Edits to a minibinder against a DUF3846 protein

The target is a DUF3846 domain-containing protein from Micrococcales.

Target sequence: MKLMGIRATADGRADGVVVNVGTSVLAGLQAQIGCGVVDVVRLPNGIEAWVDDNGAYTAEVNPAATVAAVVLGRSRTADPLYGPVLFLSADRAGDVRSLSPDQYKAVTAAFEQAHAALERAEALSAALHQ

Starting binder: SFTEEQKQEIVDTLKAVTKDVPQTLAVFAADNPSGDIDKILIDALEAYAPPEEAEKYKRILENN

Co-folded model of the target and the binder:
Amino acid sequence: MKLMGIRATADGRADGVVVNVGTSVLAGLQAQIGCGVVDVVRLPNGIEAWVDDNGAYTAEVNPAATVAAVVLGRSRTADPLYGPVLFLSADRAGDVRSLSPDQYKAVTAAFEQAHAALERAEALSAALHQ
Amino acid sequence: SFTEEQKQEIVDTLKAVTKDVPQTLAVFAADNPSGDIDKILIDALEAYAPPEEAEKYKRILENN
């Protein structure tokens, strides 16, 4: 079985991906994120952001995914997201599912907004780097 | 609008109370996509700085 999601890397890319869950959902998540222990950040409207549970110690900040998660409804003061981030959906039972078309559009739009916000913040930070 | 000196004062305050000022500003810029920098700076101060510090700059902005 395959799930359709969006995978964001710390370099700022966010691409549609197919997650192969033929052996297990957990194994599919681990393969996409590249870690042994995963964690979930639950967002409004059934969207979930899957991350390395140890990412704060093992990976770099993912700036675009951090801002995109806030656009999607995460707290503005929440900790950053680290490393690769895999966006998927969950049903009412909590089972992982493909992003719906509306969820896919929302995540894509959130990344467009995140990139614009990061460009503006970089312009401001150019005056800060003394 | 804030002067350049006032913007620098706000940024210096944010450096003292946040871990990563550019990342913090990007988060607040996403809430204000039309690009009002004065609002972005005030919102970040209100979230992280002591209330009296944020109120000082809010009054300055209202009087400009």
């Amino acid at each position: 079985m395959k799930l359709m999601g969006i995978r964001a890397t710390a370099d700022g890319r966010a691409d549609g991906v197919v997650v192969n869950v033929g052996t297990s959902v957990l194994a599919g998540l681990q393969a996409q994120i590249g870690c042994g222990v995963v964690d979930v950040v639950r967002l409004p409207n059934g969207i979930e952001a899957w991350v390395d549970d140890n990412g704060a110690y093992t990976a770099e900040v993912n700036p675009a995914a951090t801002v995109a998660a806030v656009v999607l409804g995460r707290s503005r003061t929440a900790d950053p997201l680290y490393g690769p981030v895999l966006f998927l959906s969950a049903d009412r039972a909590g089972d992982v599912r493909s992003l719906s078309p509306d969820q896919y559009k929302a995540v894509t739009a959130a990344f467009e907004q995140a990139h614009a916000a990061l460009e503006r913040a970089e312009a401001l930070s150019a005056a800060l780097h003394q | 609008s804030f002067t350049e000196e006032q913007k620098q004062e706000i940024v210096d305050t944010l450096k003292a109370v946040t871990k990563d000022v550019p990342q913090t500003l990007a988060v607040f810029a996403a809430d204000n996509p039309s690009g009002d920098i004065d609002k972005i700076l005030i919102d970040a101060l209100e979230a992280y700085a002591p209330p009296e510090e944020a109120e000082k700059y809010k009054r300055i902005l209202e009087n400009n």

All structures and effects on binding here are computed rather than measured, and reflect how a structure prediction model judges the interface.

1. Q: What does A26F/I37P do to the starting binder, the first parent?

A: It is expected to hurt badly. In the parent, Ala26 in helix 2 rests against target Leu118, and Ile37 in helix 3 against target Leu124. The mutant cannot be placed on the target with confidence. Phenylalanine may be too bulky and proline may disturb helix 3, but their effects cannot be separated here.

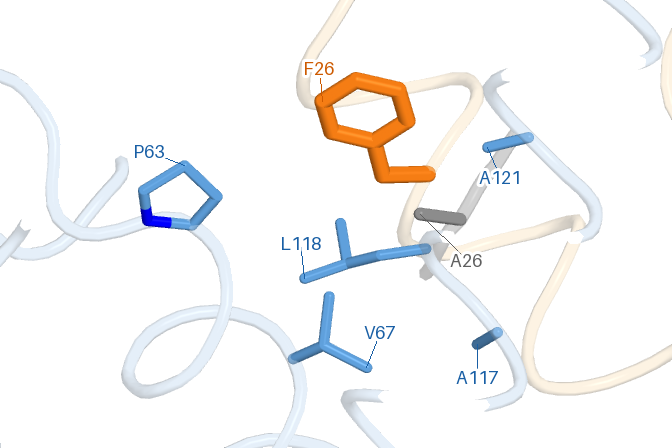
A26F near target Val67, Leu118 and Ala121, with the old side chain gray, the new one orange and target residues blue. Only one of the repeated predictions is pictured each time, with dashes for its possible hydrogen bonds; the text goes by what most predictions agree on, which may be fewer bonds.

2. Q: How does I60E fare?

A: It is predicted to be harmless, with no gain, so the parent stays. Neither isoleucine nor glutamate at this position in binder helix 4 keeps a steady contact with the target, which probably explains why the added charge goes unnoticed.

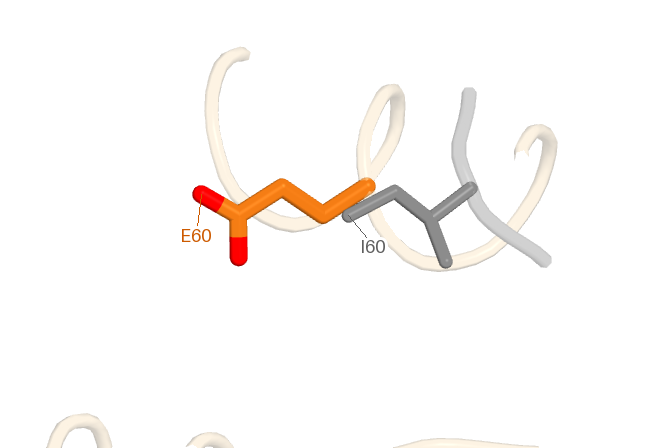
I60E, with no target residue close enough to draw.

3. Q: What happens with N32D?

A: The mutant ranks about level with the parent and is not kept. Asn32, in a binder loop, hydrogen-bonds to target Arg120 through its backbone, while Asp32 only grazes that arginine. A negative charge near a positive one does not guarantee a salt bridge.

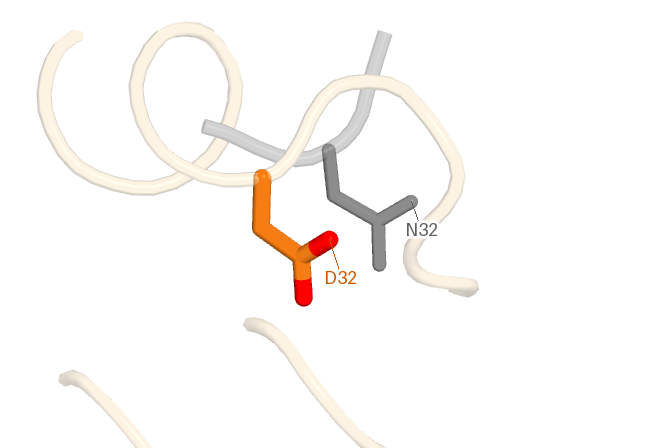
A close-up of N32D, with no target residue drawn.

4. Q: What is the effect of A26V?

A: The mutant is predicted to bind far more weakly. Where binder Ala26 sits against target Leu118, valine leaves the complex without a reliable arrangement. Valine is larger, branches close to the backbone and suits helices less well. A site with room only for a small residue would fit both this result and the mutant containing Phe26.

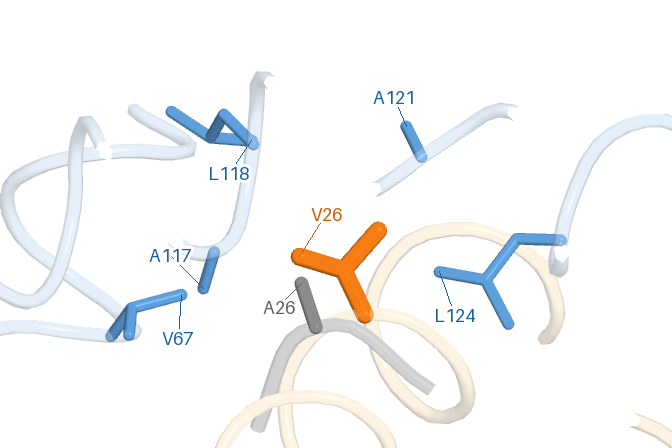
A26V among target Val67, Ala117, Leu118, Ala121 and Leu124.

5. Q: How does V27D compare with the parent?

A: It ranks far worse. Val27, in binder helix 2, lies against target Val70 and Arg76, and with aspartate no convincing binding position emerges. The likely cost is trading a nonpolar contact for a charge that would have to shed water beside Val70.

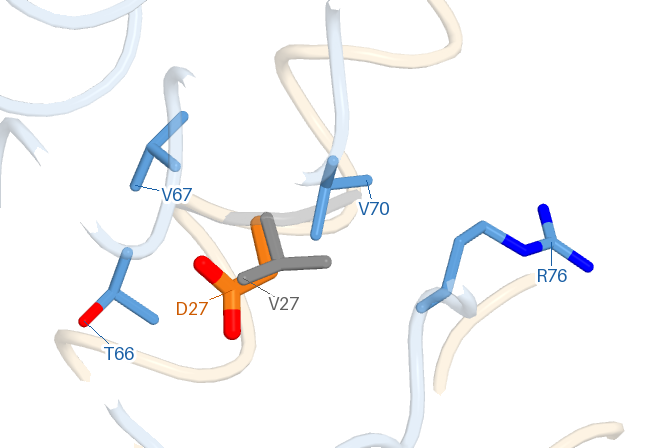
V27D laid onto the parent's pose, near target Thr66, Val67, Val70 and Arg76.

6. Q: And F28I, one residue along?

A: It severely underperforms in silico. Binder Phe28 leans on target Arg76, whereas the mutant's placement is uncertain. A flat aromatic ring can lie against arginine's charged group in a cation–π interaction, and isoleucine's lack of a ring may account for the loss.

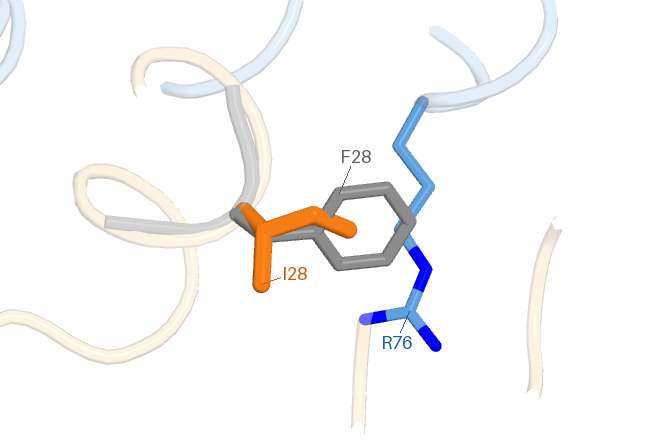
F28I beside target Arg76.

7. Q: What does P22L do?

A: The mutant is predicted to bind much more tightly and becomes the parent. Pro22, in binder helix 2, only brushes target Ala121 and Ser125, while Leu22 settles against Ala121 and Glu122. The longer nonpolar side chain probably covers a stretch of target helix that proline can hardly reach.

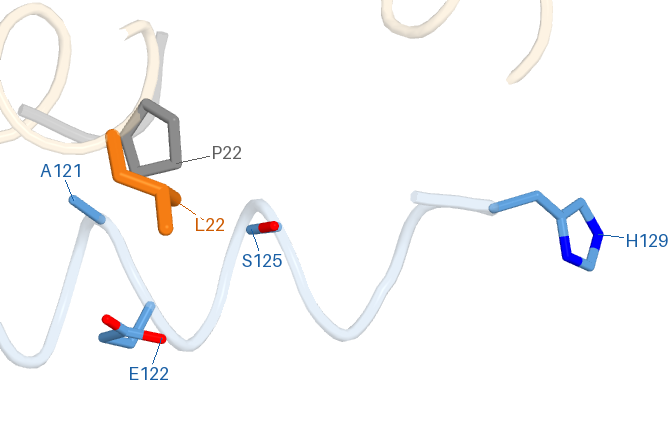
P22L with target Ala121, Glu122, Ser125 and His129.

8. Q: How does E4M/A29P turn out?

A: It is predicted to be very harmful. Glu4, in binder helix 1, only skims target Ala127 and Leu128. Ala29, in helix 2, contacts target Ala117 and hydrogen-bonds through its backbone to target Arg120. The mutant yields no trustworthy complex. Proline distorting helix 2 is a plausible cause, though neither edit is tested alone.

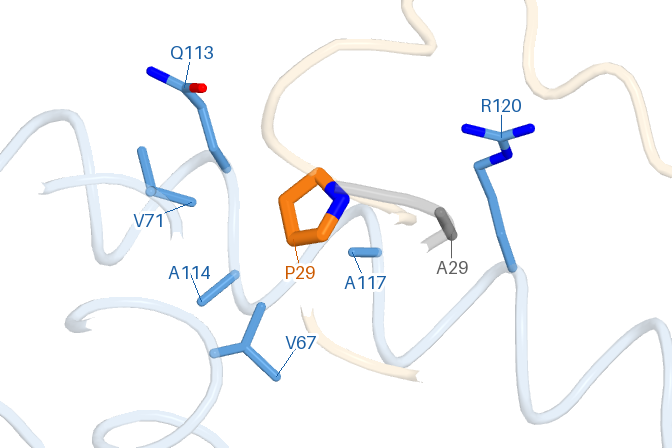
A29P laid onto the parent's pose, near target Ala114, Ala117 and Arg120.

9. Q: What comes of Q23L/I37V?

A: The pair is expected to help, and this mutant becomes the parent. Binder Gln23 contacts target Pro63 and Thr66 and hydrogen-bonds to the backbone of Pro63. Leu23 gives up that bond, keeps both neighbors and adds target Pro80. Binder Val37 meets target Leu124 as isoleucine does. Wider nonpolar contact at position 23 may explain the gain, but neither edit can take sole credit.

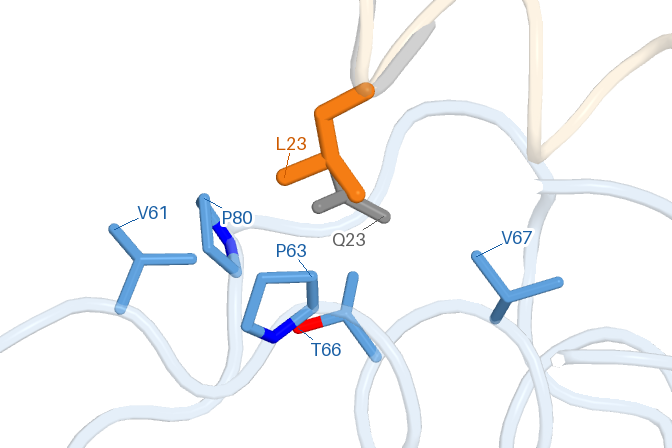
Q23L with target Val61, Pro63, Thr66, Val67 and Pro80.

10. Q: Where does K7D/V37L rank?

A: It ranks worse than the parent. Binder position 7, in helix 1, still touches target Leu128, and position 37 still touches target Leu124. The backbone of binder Gly35 even gains a hydrogen bond to target Arg120. These contacts do not explain the decline, and either edit could be responsible.

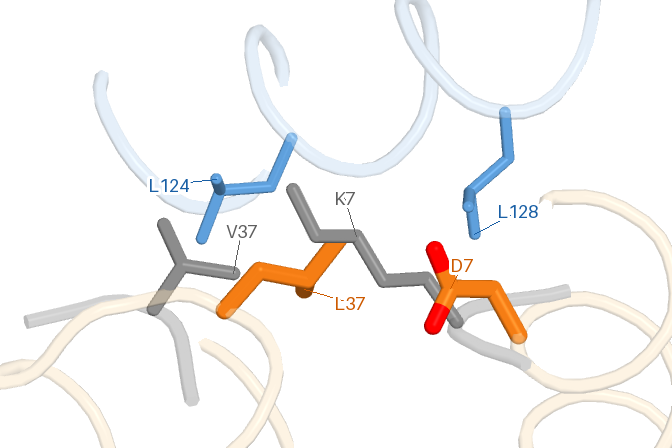
K7D/V37L with target Leu124 and Leu128.

11. Q: What is the outcome of F28D?

A: It is expected to hurt greatly. Binder Asp28 forms a salt bridge with target Arg76 in place of the ring contact, and binder Asp31 stops packing against that arginine. As with Ile28, the missing ring may be what matters, and a charge pair does not appear to replace it.

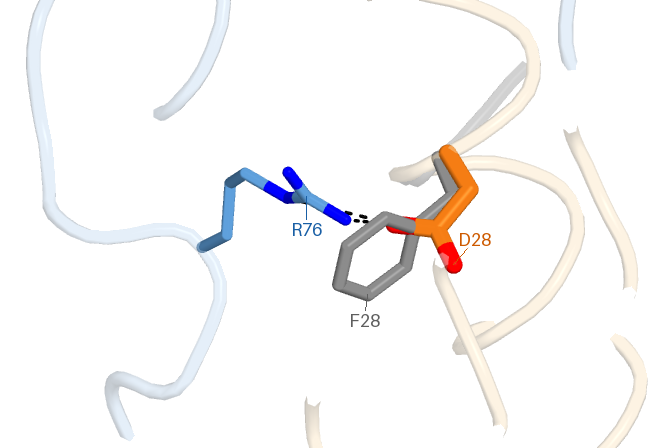
F28D next to target Arg76.

12. Q: What about K15R?

A: It is predicted to make little difference, and the parent stays. Lys15, in binder helix 1, hydrogen-bonds to target Gln130, which Arg15 scarcely touches. This bond to the last residue of the target chain seems to contribute little.

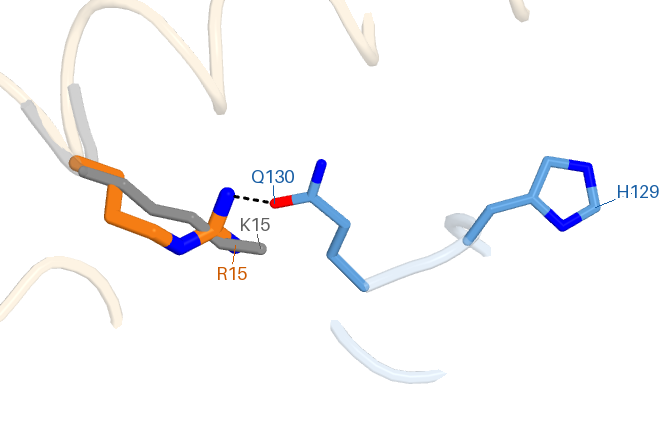
K15R near target His129 and Gln130.

13. Q: How does F28L perform?

A: It underperforms in silico by a wide margin. Binder Leu28 still lies against target Arg76, so contact alone is not enough. Isoleucine, aspartate and leucine all fall far short here, which suggests that the arginine favors an aromatic face.

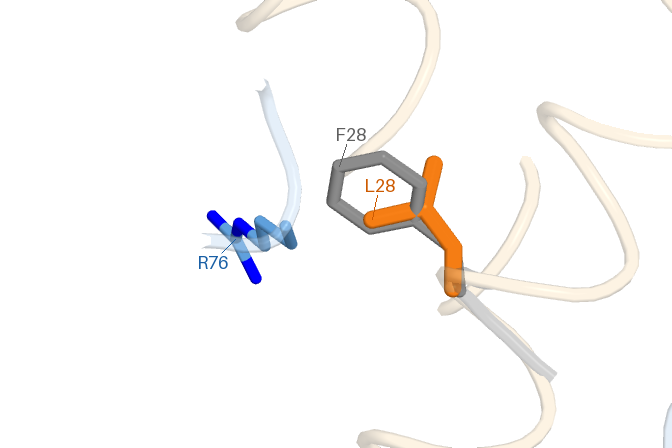
F28L alongside target Arg76.

14. Q: What does L22F/Y48W change?

A: The mutant ranks about the same and is not carried forward. Binder Phe22 keeps target Ala121 and Glu122 and adds Leu118, while Trp48 in helix 3 meets target Thr77 as tyrosine does. Binder Ala29 gains packing against target Arg120, and binder Asp31 loses its packing against target Arg76. Both larger rings may be tolerated, or their effects may cancel.

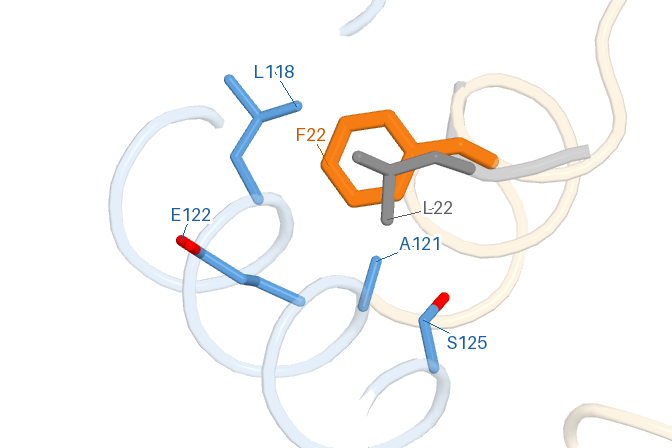
L22F with target Leu118, Ala121, Glu122 and Ser125.

15. Q: What follows from S34L?

A: It is predicted to be harmless but no help, so the parent is unchanged. Serine and leucine at this binder loop position both make only glancing contact with target Arg120, so the extra nonpolar surface probably has little to cover.

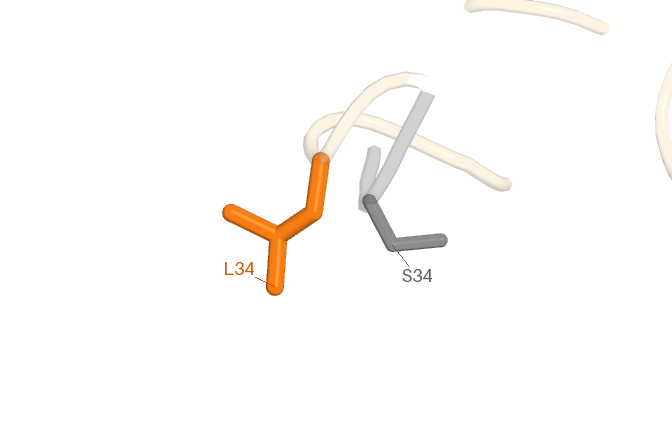
S34L, with no target residue near enough to show.

16. Q: How does L23Y fare?

A: The mutant is predicted to bind much more weakly. Binder Tyr23 keeps target Thr66 and Pro80 but exchanges Pro63 for Val61. Along helix 2, binder Ala26 gains target Ala117, binder Val27 gains target Val67, and binder Asp31 loses its packing against target Arg76. The large ring may fit poorly and nudge the helix into a less favorable position.

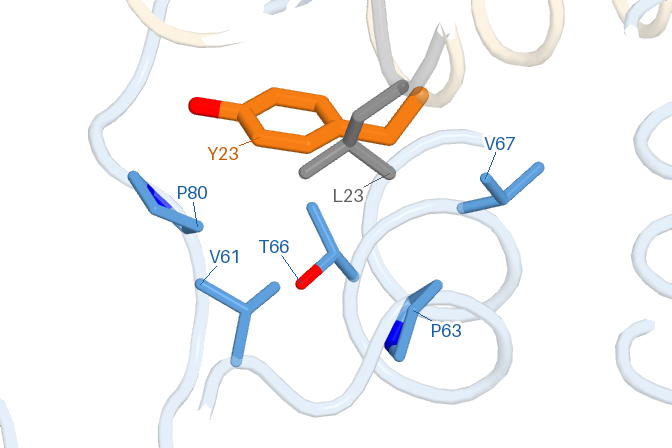
L23Y with target Val61, Pro63, Thr66, Val67 and Pro80.

The best design overall is mutant 9, which carries P22L/Q23L/I37V and ranks far better than the start, with a confidently predicted interface.

Final binder: SFTEEQKQEIVDTLKAVTKDVLLTLAVFAADNPSGDVDKILIDALEAYAPPEEAEKYKRILENN

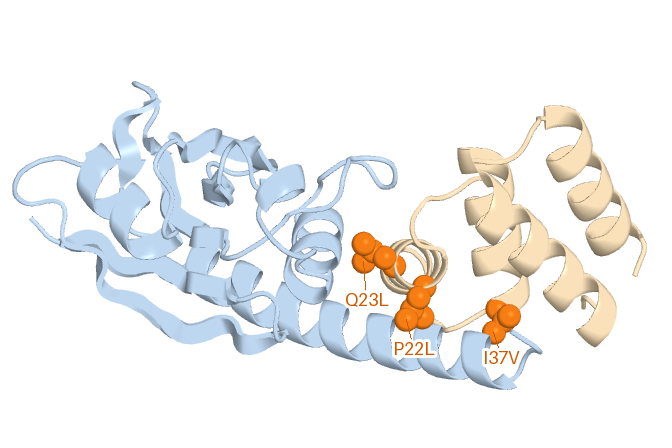
The final complex, with the target pale blue, the binder pale orange and side chains that differ from the start as orange spheres.

The predictions favor a binder whose helix 2 carries the interface with mostly nonpolar side chains. Leucine at position 22, against target Ala121 and Glu122, gives the one gain traced to a single edit. Leucine at 23 appears to suit target Pro63, Thr66 and Pro80, although its gain comes together with binder Val37. The helix also calls for a small alanine at 26 against target Leu118, a nonpolar valine at 27 against target Val70, and an aromatic ring at 28 against target Arg76, which also forms a salt bridge with binder Asp31.

Around this core, binder Leu25 and Val37 cover target Leu124, binder Lys7 and Val11 meet target Leu128, and the backbones of binder Ala29, Asn32 and Pro33 hydrogen-bond to target Arg120.

The edits tried at binder positions 15, 32, 34 and 60 change little. The predictions argue against tyrosine at 23, added bulk at 26, aspartate at 27 and losing the ring at 28. Proline at 29 or 37 and the K7D/V37L pair also look best avoided, though that evidence comes only from double mutants.